# Fitting a minibinder to the loops of a DUF892 family protein

How does a small helical protein grip a surface made largely of loops? This site, on a DUF892 family protein from Bacteroidota, mixes greasy side chains, charges and exposed backbone, and any polar group that a binder covers must give up its hydrogen bonds to water.

The target sequence is: MSLRALKKELNQMDKTEIINLILDMYKKIPDAKNFLDIFTTGDIEKLTDKYKNEIERYIYPHGRDMVLRETEARKIIRTVRKMKITQLNVALELHYVSCCLEIIDDFGYWEENYYVAMEKMFDNAINGINEMGMEEKYLEQIRTLSYKASEFGLELQY

The starting minibinder, 68 residues long, is: SEILAVLSPDDREKLKKHVQLARKNGFPYAKENAREWMRKLGVSEDQIDAILDLVFDPDFDIDELDQN

The predicted pose of the binder on its target:
Amino acid sequence: MSLRALKKELNQMDKTEIINLILDMYKKIPDAKNFLDIFTTGDIEKLTDKYKNEIERYIYPHGRDMVLRETEARKIIRTVRKMKITQLNVALELHYVSCCLEIIDDFGYWEENYYVAMEKMFDNAINGINEMGMEEKYLEQIRTLSYKASEFGLELQY
Amino acid sequence: SEILAVLSPDDREKLKKHVQLARKNGFPYAKENAREWMRKLGVSEDQIDAILDLVFDPDFDIDELDQN
């Protein structure tokens, strides 16, 4: 069963049928329960804000001595990816890119590995957005990041 | 320092961050990035040279950038 085939089946179901499918998954599949509980409690936004702040402190600390620790920020993202919450991963990956571009804007160009890691993080975010089928929701954020990168001669493709 | 007087307090704080990146990260382009940034501010080349020679000296007390 591919994702495309599932989408086709879901589009043929009415709202009540889809609700019952999700409730059945919740009852029978512990990992599905854990995933859906995050969305029903509203904690996803608080969790996102927590990790964004941690990433920012490693890339562009405000009110602290300037030390660039992008490797530590990437370690946070890798750890969070183990939760398999695609919406969270995308939010953190785009925030990482935003922080990296702000550093380039304020302090100039950096080593090649800095750009390579930023581009990979952006690509990972695009893949996650496509997995969720949420391209329209993120389009403006992605356009803003891509435009800012282009001012520095960097092409972030989406 | 009188050499630093051409820079506003906010600009001195940003200069301090360039020096911190050089000292703490070993970033090899910090000095040249600071030069390009000060050119955009309109600082004269002679003043830029004097500023960079001062603040990128390993013996310079970076906390002097917080004064005034």

Every verdict on binding here, like every structure, is computed rather than measured. Each mutant carries substitutions in the binder and is compared with the parent, the best design so far.

## Helix 1 and the loop that follows it

Binder N25, in helix 1, rests against target L68 and hydrogen-bonds to its backbone. Would N25->E count as an affinity-maturing change? No, it erodes predicted affinity. The mutant cannot be placed reliably on the target, so its contacts are unknown. Glutamate is longer and its side chain cannot donate a hydrogen bond, which may make it a poor partner for this backbone.

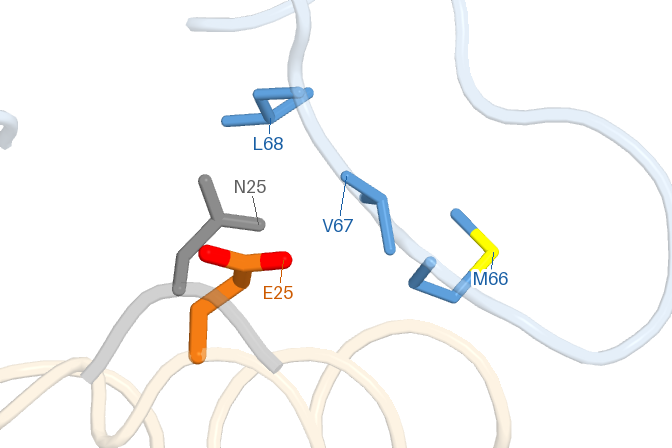
N25->E near target M66, V67 and L68, with the old side chain gray, the new one orange and target residues blue. These views use one predicted model apiece and draw its polar contacts as dashes; a bond that most other predictions lack is treated as absent in the text.

Next door, binder K24 forms a salt bridge with target D65 and touches V67. Is K24->R + N25->I a stronger binder than the parent? No, it is predicted to be weaker, again with no trustworthy arrangement. Arginine keeps the charge while isoleucine removes the amide, so position 25 is the likelier cause, though the two are not separated.

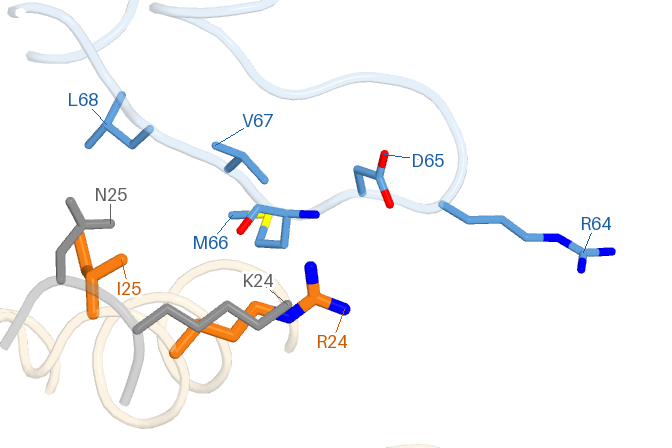
K24->R + N25->I beside the target stretch from R64 to L68.

Binder H18 lies against target F107, while binder E13 has no lasting partner. Should E13->L + H18->F be avoided? No, it greatly boosts predicted binding and becomes the parent. F18 still meets target F107, and L13 makes no steady contact. Binder P28 and Y29 now reach target E111 and W110, respectively, although binder K14 loses its salt bridge to target D106. A nonpolar ring plausibly suits F107 better than histidine does, but the credit belongs to the pair.

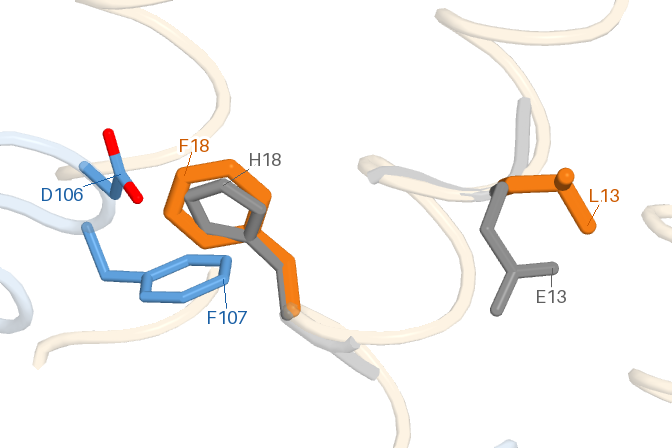
E13->L + H18->F, shown with target D106 and F107.

Binder F27, in the loop, leans on target W110, and E32 in helix 2 only grazes target Y109. What verdict describes the predicted effect of F27->N + E32->D on binding? Improvement, and both substitutions are carried forward. N27 keeps the W110 contact and adds a hydrogen bond to the Y109 backbone, while D32 holds nothing steadily. Binder Q20 trades a hydrogen bond to the target's R64 backbone for one to D65, and binder N25 reaches W110. Satisfying the Y109 backbone may explain the gain, though neither substitution is tested alone.

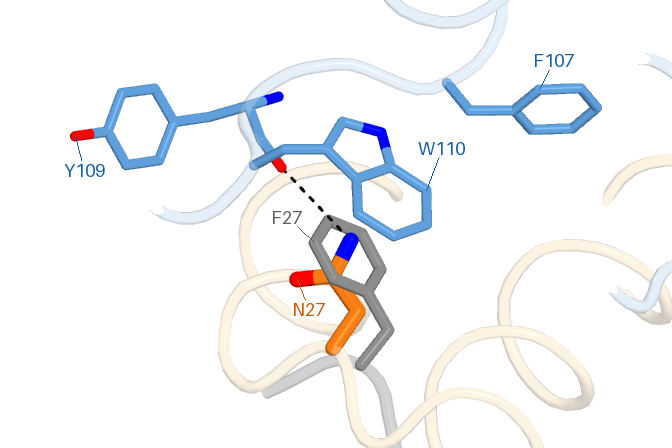
F27->N beside target F107, Y109 and W110.

## Around the target's R64 and F107

Binder K17 lies across target M66 and F107. Binder N33, in helix 2, touches target F107 and G108 and hydrogen-bonds to the backbone of F107 and Y109. Would K17->L + N33->D mature affinity? No, modelled affinity erodes severely, and no dependable complex emerges. Aspartate cannot donate hydrogen bonds as the amide does, and leucine removes a positive charge near an acidic surface; either could be responsible.

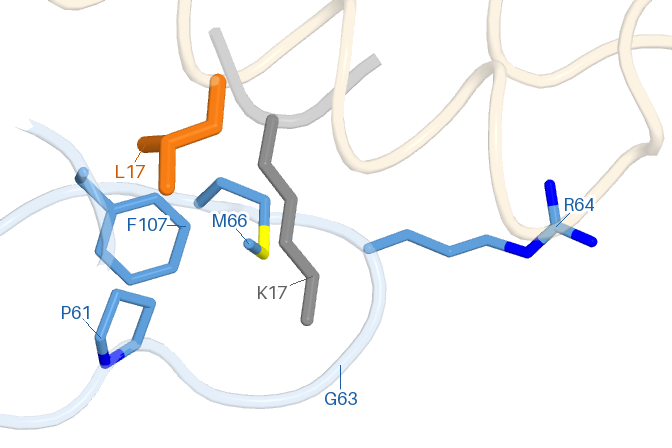
K17->L among target P61, G63, R64, M66 and F107.

Binder I62 sits in a loop near the end of the chain, without consistent target contact. Is the I62->E mutant a stronger binder than the parent? Yes, it is predicted to be stronger, and it becomes the new parent. E62 has no steady partner either, so its own contacts do not explain the result. Elsewhere, binder K16 gains a salt bridge to target D65 and binder D66 settles against target R64, while binder Q20 stops packing against target M66. The effect may be indirect.

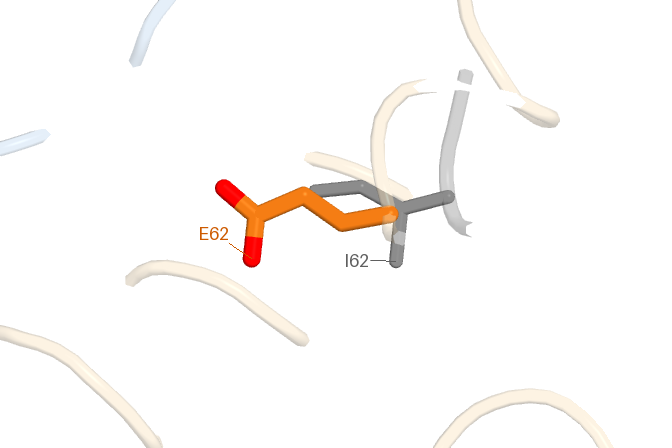
I62->E, with no target residue near enough to draw.

Binder K24 touches target V67, and binder D66 both lies against and salt-bridges to target R64. Should K24->Y + D66->E be avoided? Not necessarily; it is predicted to be neutral, and the parent stays. Y24 still touches V67. E66 keeps the salt bridge but approaches the like charge of target D65, and binder L13 loses a contact it has by now made with R64. The main interactions may simply be preserved, or opposing effects may cancel.

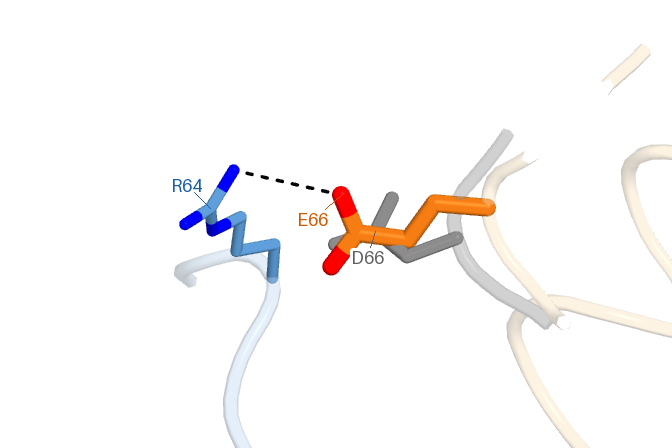
D66->E next to target R64.

Binder F18 meets target F107, while binder Y29 in helix 2 spans target Y109, W110 and E111. What is F18->D + Y29->W expected to do to binding? Decline, and steeply. The mutant finds no convincing position on the target. Pressing a carboxylate against F107 is probably costly, although the bulkier tryptophan may contribute.

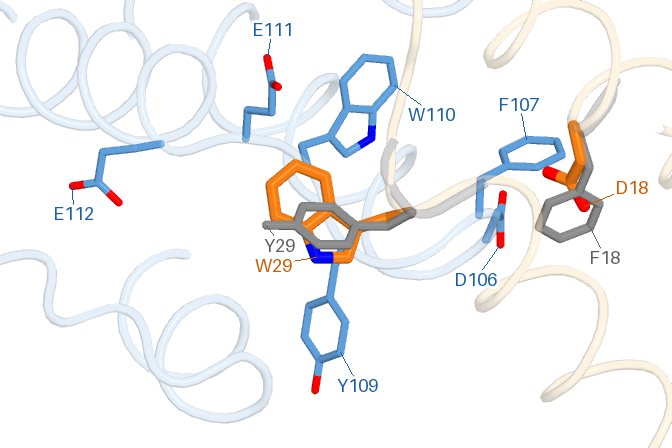
F18->D + Y29->W laid onto the parent's pose, with target D106, F107 and Y109 through E112.

Binder K14 hydrogen-bonds to the backbone of target D106 and touches F107. Would K14->D be an affinity-maturing change? No, computed affinity falls. D14 has no stable contact, binder K16 loses its salt bridge, and binder K17 lets go of target G63 and R64. New contacts, including a salt bridge from binder K24 to target D65, do not compensate. Aspartate is probably too short, and may be repelled by D106.

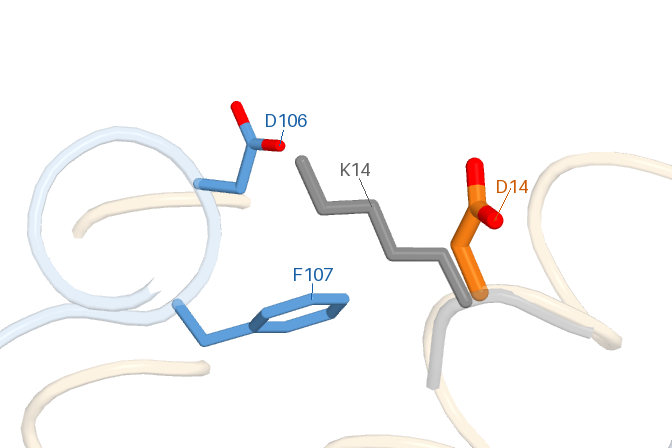
K14->D beside target D106 and F107.

## Along both target loops

Binder N25 bonds to the target's L68 backbone and touches L68 and W110, whereas the binder's terminal N68 has no regular partner. Does N25->Y + N68->D bind more strongly than the parent? No, it is predicted to be far weaker. Yet Y25 hydrogen-bonds to the backbone of target M66 and L68, and binder D68 salt-bridges to target R64. Position 25 does leave W110, and binder K24 leaves target V67. The large ring may disturb the fit, but the contacts do not clearly explain so large a drop.

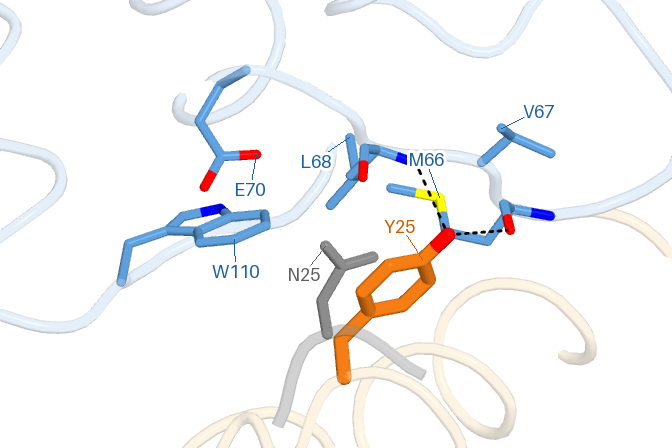
N25->Y with target M66, V67, L68, E70 and W110.

Binder F18 and N33 both touch target F107, and N33 also bonds to the backbone there and at target Y109. Should F18->G + N33->I be avoided? Yes, predicted binding drops sharply, leaving no credible docking to inspect. Glycine removes the ring and tends to loosen a helix, while isoleucine's side chain cannot hydrogen-bond, so both holds on this region are probably weakened.

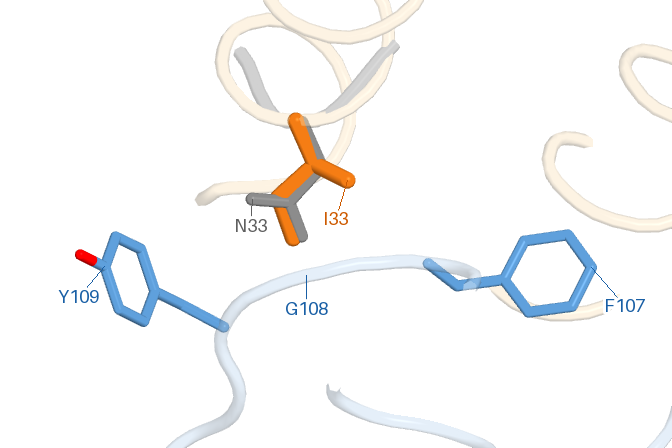
N33->I laid onto the parent's pose, beside target F107, G108 and Y109.

Binder L13 rests on target R64. Binder K17 bonds to the target's G63 backbone and runs along R64, M66 and F107. Which word sums up predicted binding after L13->R + K17->L? Decline, by a wide margin. R13 finds no steady partner, and L17 retains only M66 and F107. The salt bridge from binder K16 to target D65 also disappears. Arginine may repel R64, and leucine lacks lysine's reach and polar tip, but their shares are unknown.

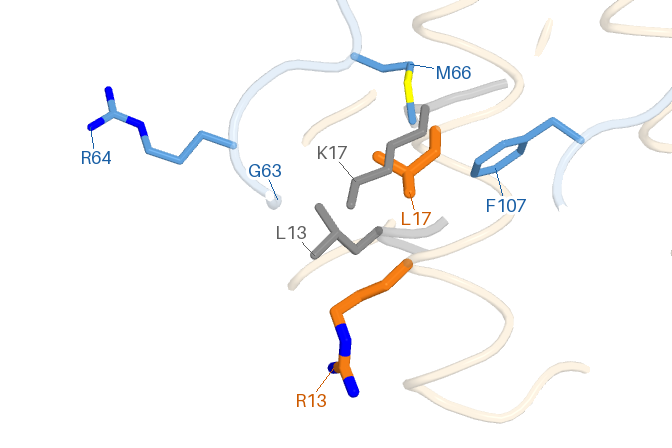
L13->R + K17->L near target G63, R64, M66 and F107.

## Around the target's W110

Binder Y29 covers target Y109, W110 and E111. Would Y29->E be considered affinity-maturing? No, it lowers predicted affinity. E29 touches only Y109. The likely reason is that glutamate offers W110 no broad ring and brings a negative charge toward E111.

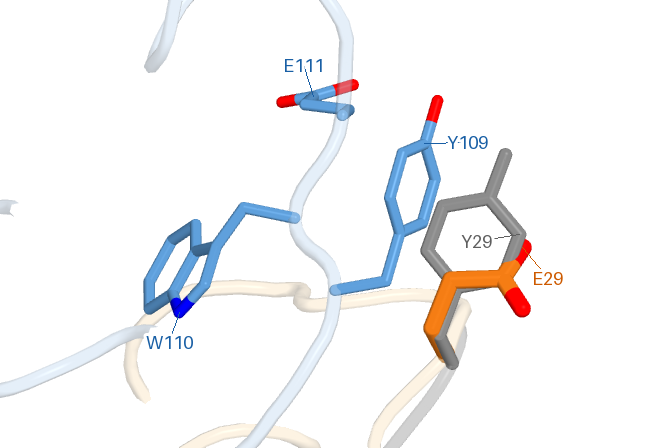
Y29->E beside target Y109, W110 and E111.

Binder N27 touches target W110 and hydrogen-bonds to the Y109 backbone. Is N27->L a stronger binder than the parent? No, it is modelled as much weaker. L27 keeps the W110 contact but loses the hydrogen bond, and binder L13, K16 and K17 lose contacts with the other target loop, though some new ones form there. Leucine is close to asparagine in size, which suggests that the amide matters, in agreement with the earlier gain when phenylalanine is replaced.

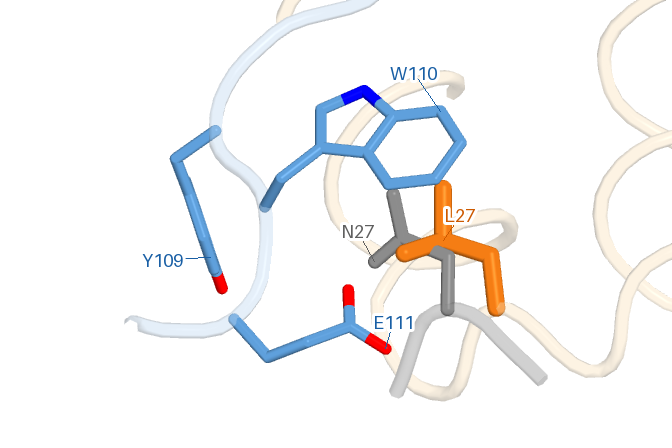
N27->L with target Y109, W110 and E111.

Binder N25 and N33 each hold target backbone, the first at L68 and the second at F107 and Y109. Is N25->F + N33->I one to avoid? Yes, expected binding falls a long way, and the mutant's placement is too uncertain to read. Neither new side chain can replace those hydrogen bonds, so the binder probably loses an anchor on each loop.

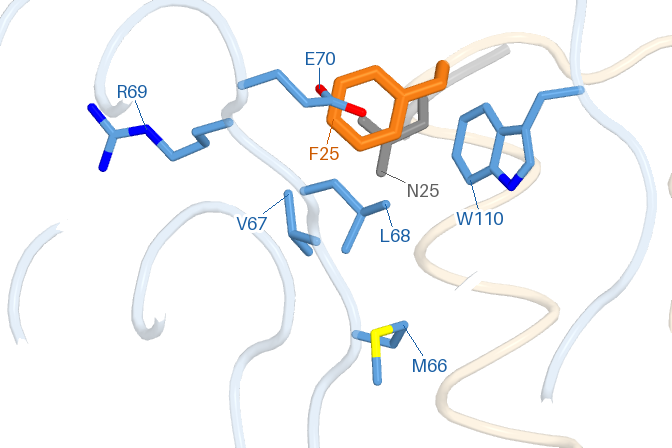
N25->F laid onto the parent's pose, with target M66 through E70 and W110.

Binder N25 touches target L68 and W110, and binder Y29 lies over target Y109, W110 and E111. What verdict captures the computed binding consequence of N25->W + Y29->W? Decline, and a large one. W25 bonds to the backbone of target M66 instead of L68 and leaves W110, while W29 retains only W110. Binder L21 loses target L68, and binder N27 loses its backbone hydrogen bond. The two bulky rings may push their neighbors out of register.

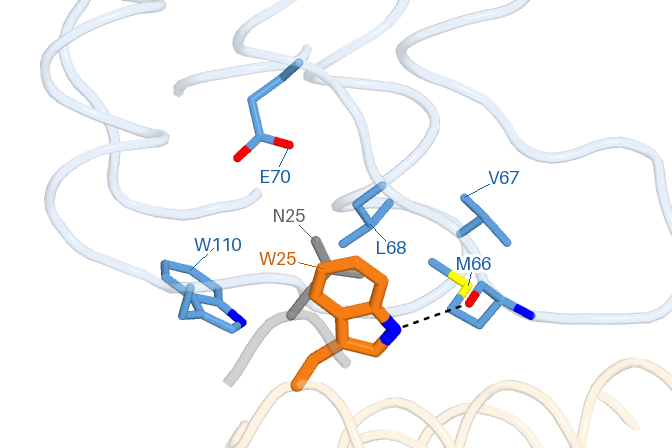
N25->W among target M66, V67, L68, E70 and W110.

## The whole interface

The best design overall carries E13->L + H18->F + F27->N + E32->D + I62->E. It is predicted to bind far better than the start, with a confidently modelled interface.

Its sequence is: SEILAVLSPDDRLKLKKFVQLARKNGNPYAKDNAREWMRKLGVSEDQIDAILDLVFDPDFDEDELDQN

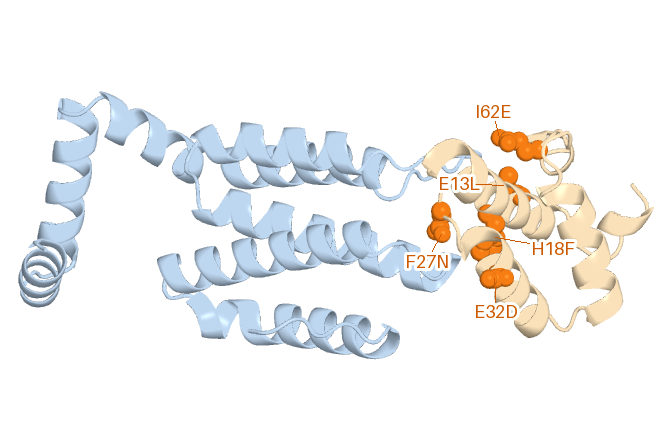
The final complex, with the target pale blue, the binder pale orange and side chains that differ from the start as orange spheres.

What does this target want from a binder? The predictions favor nonpolar and aromatic surface against its rings: binder F18 on target F107, and binder Y29 across target Y109, W110 and E111. Binder L21, never varied, bridges target M66, L68, F107 and W110. Around this core they favor small, neutral amides that pair with target backbone, namely binder N25, N27 and N33. The evidence is most direct for N25 and N27, since N33 changes only alongside other residues.

They also favor lysines along helix 1, with binder K14 and K17 reaching the backbone of target D106 and G63, and binder K16 pairing with target D65. At the rim, binder D66 meets target R64, and glutamate is preferred to isoleucine at binder position 62 despite making no steady contact. Tyrosine at 24 and glutamate at 66 are tolerated together.

The predictions argue against acidic side chains at binder positions 14, 25 and 29, and against leucine at 27. From paired substitutions, and so less certainly, they also disfavor large rings at 25, leucine at 17, and losing either the ring at 18 or the amide at 33.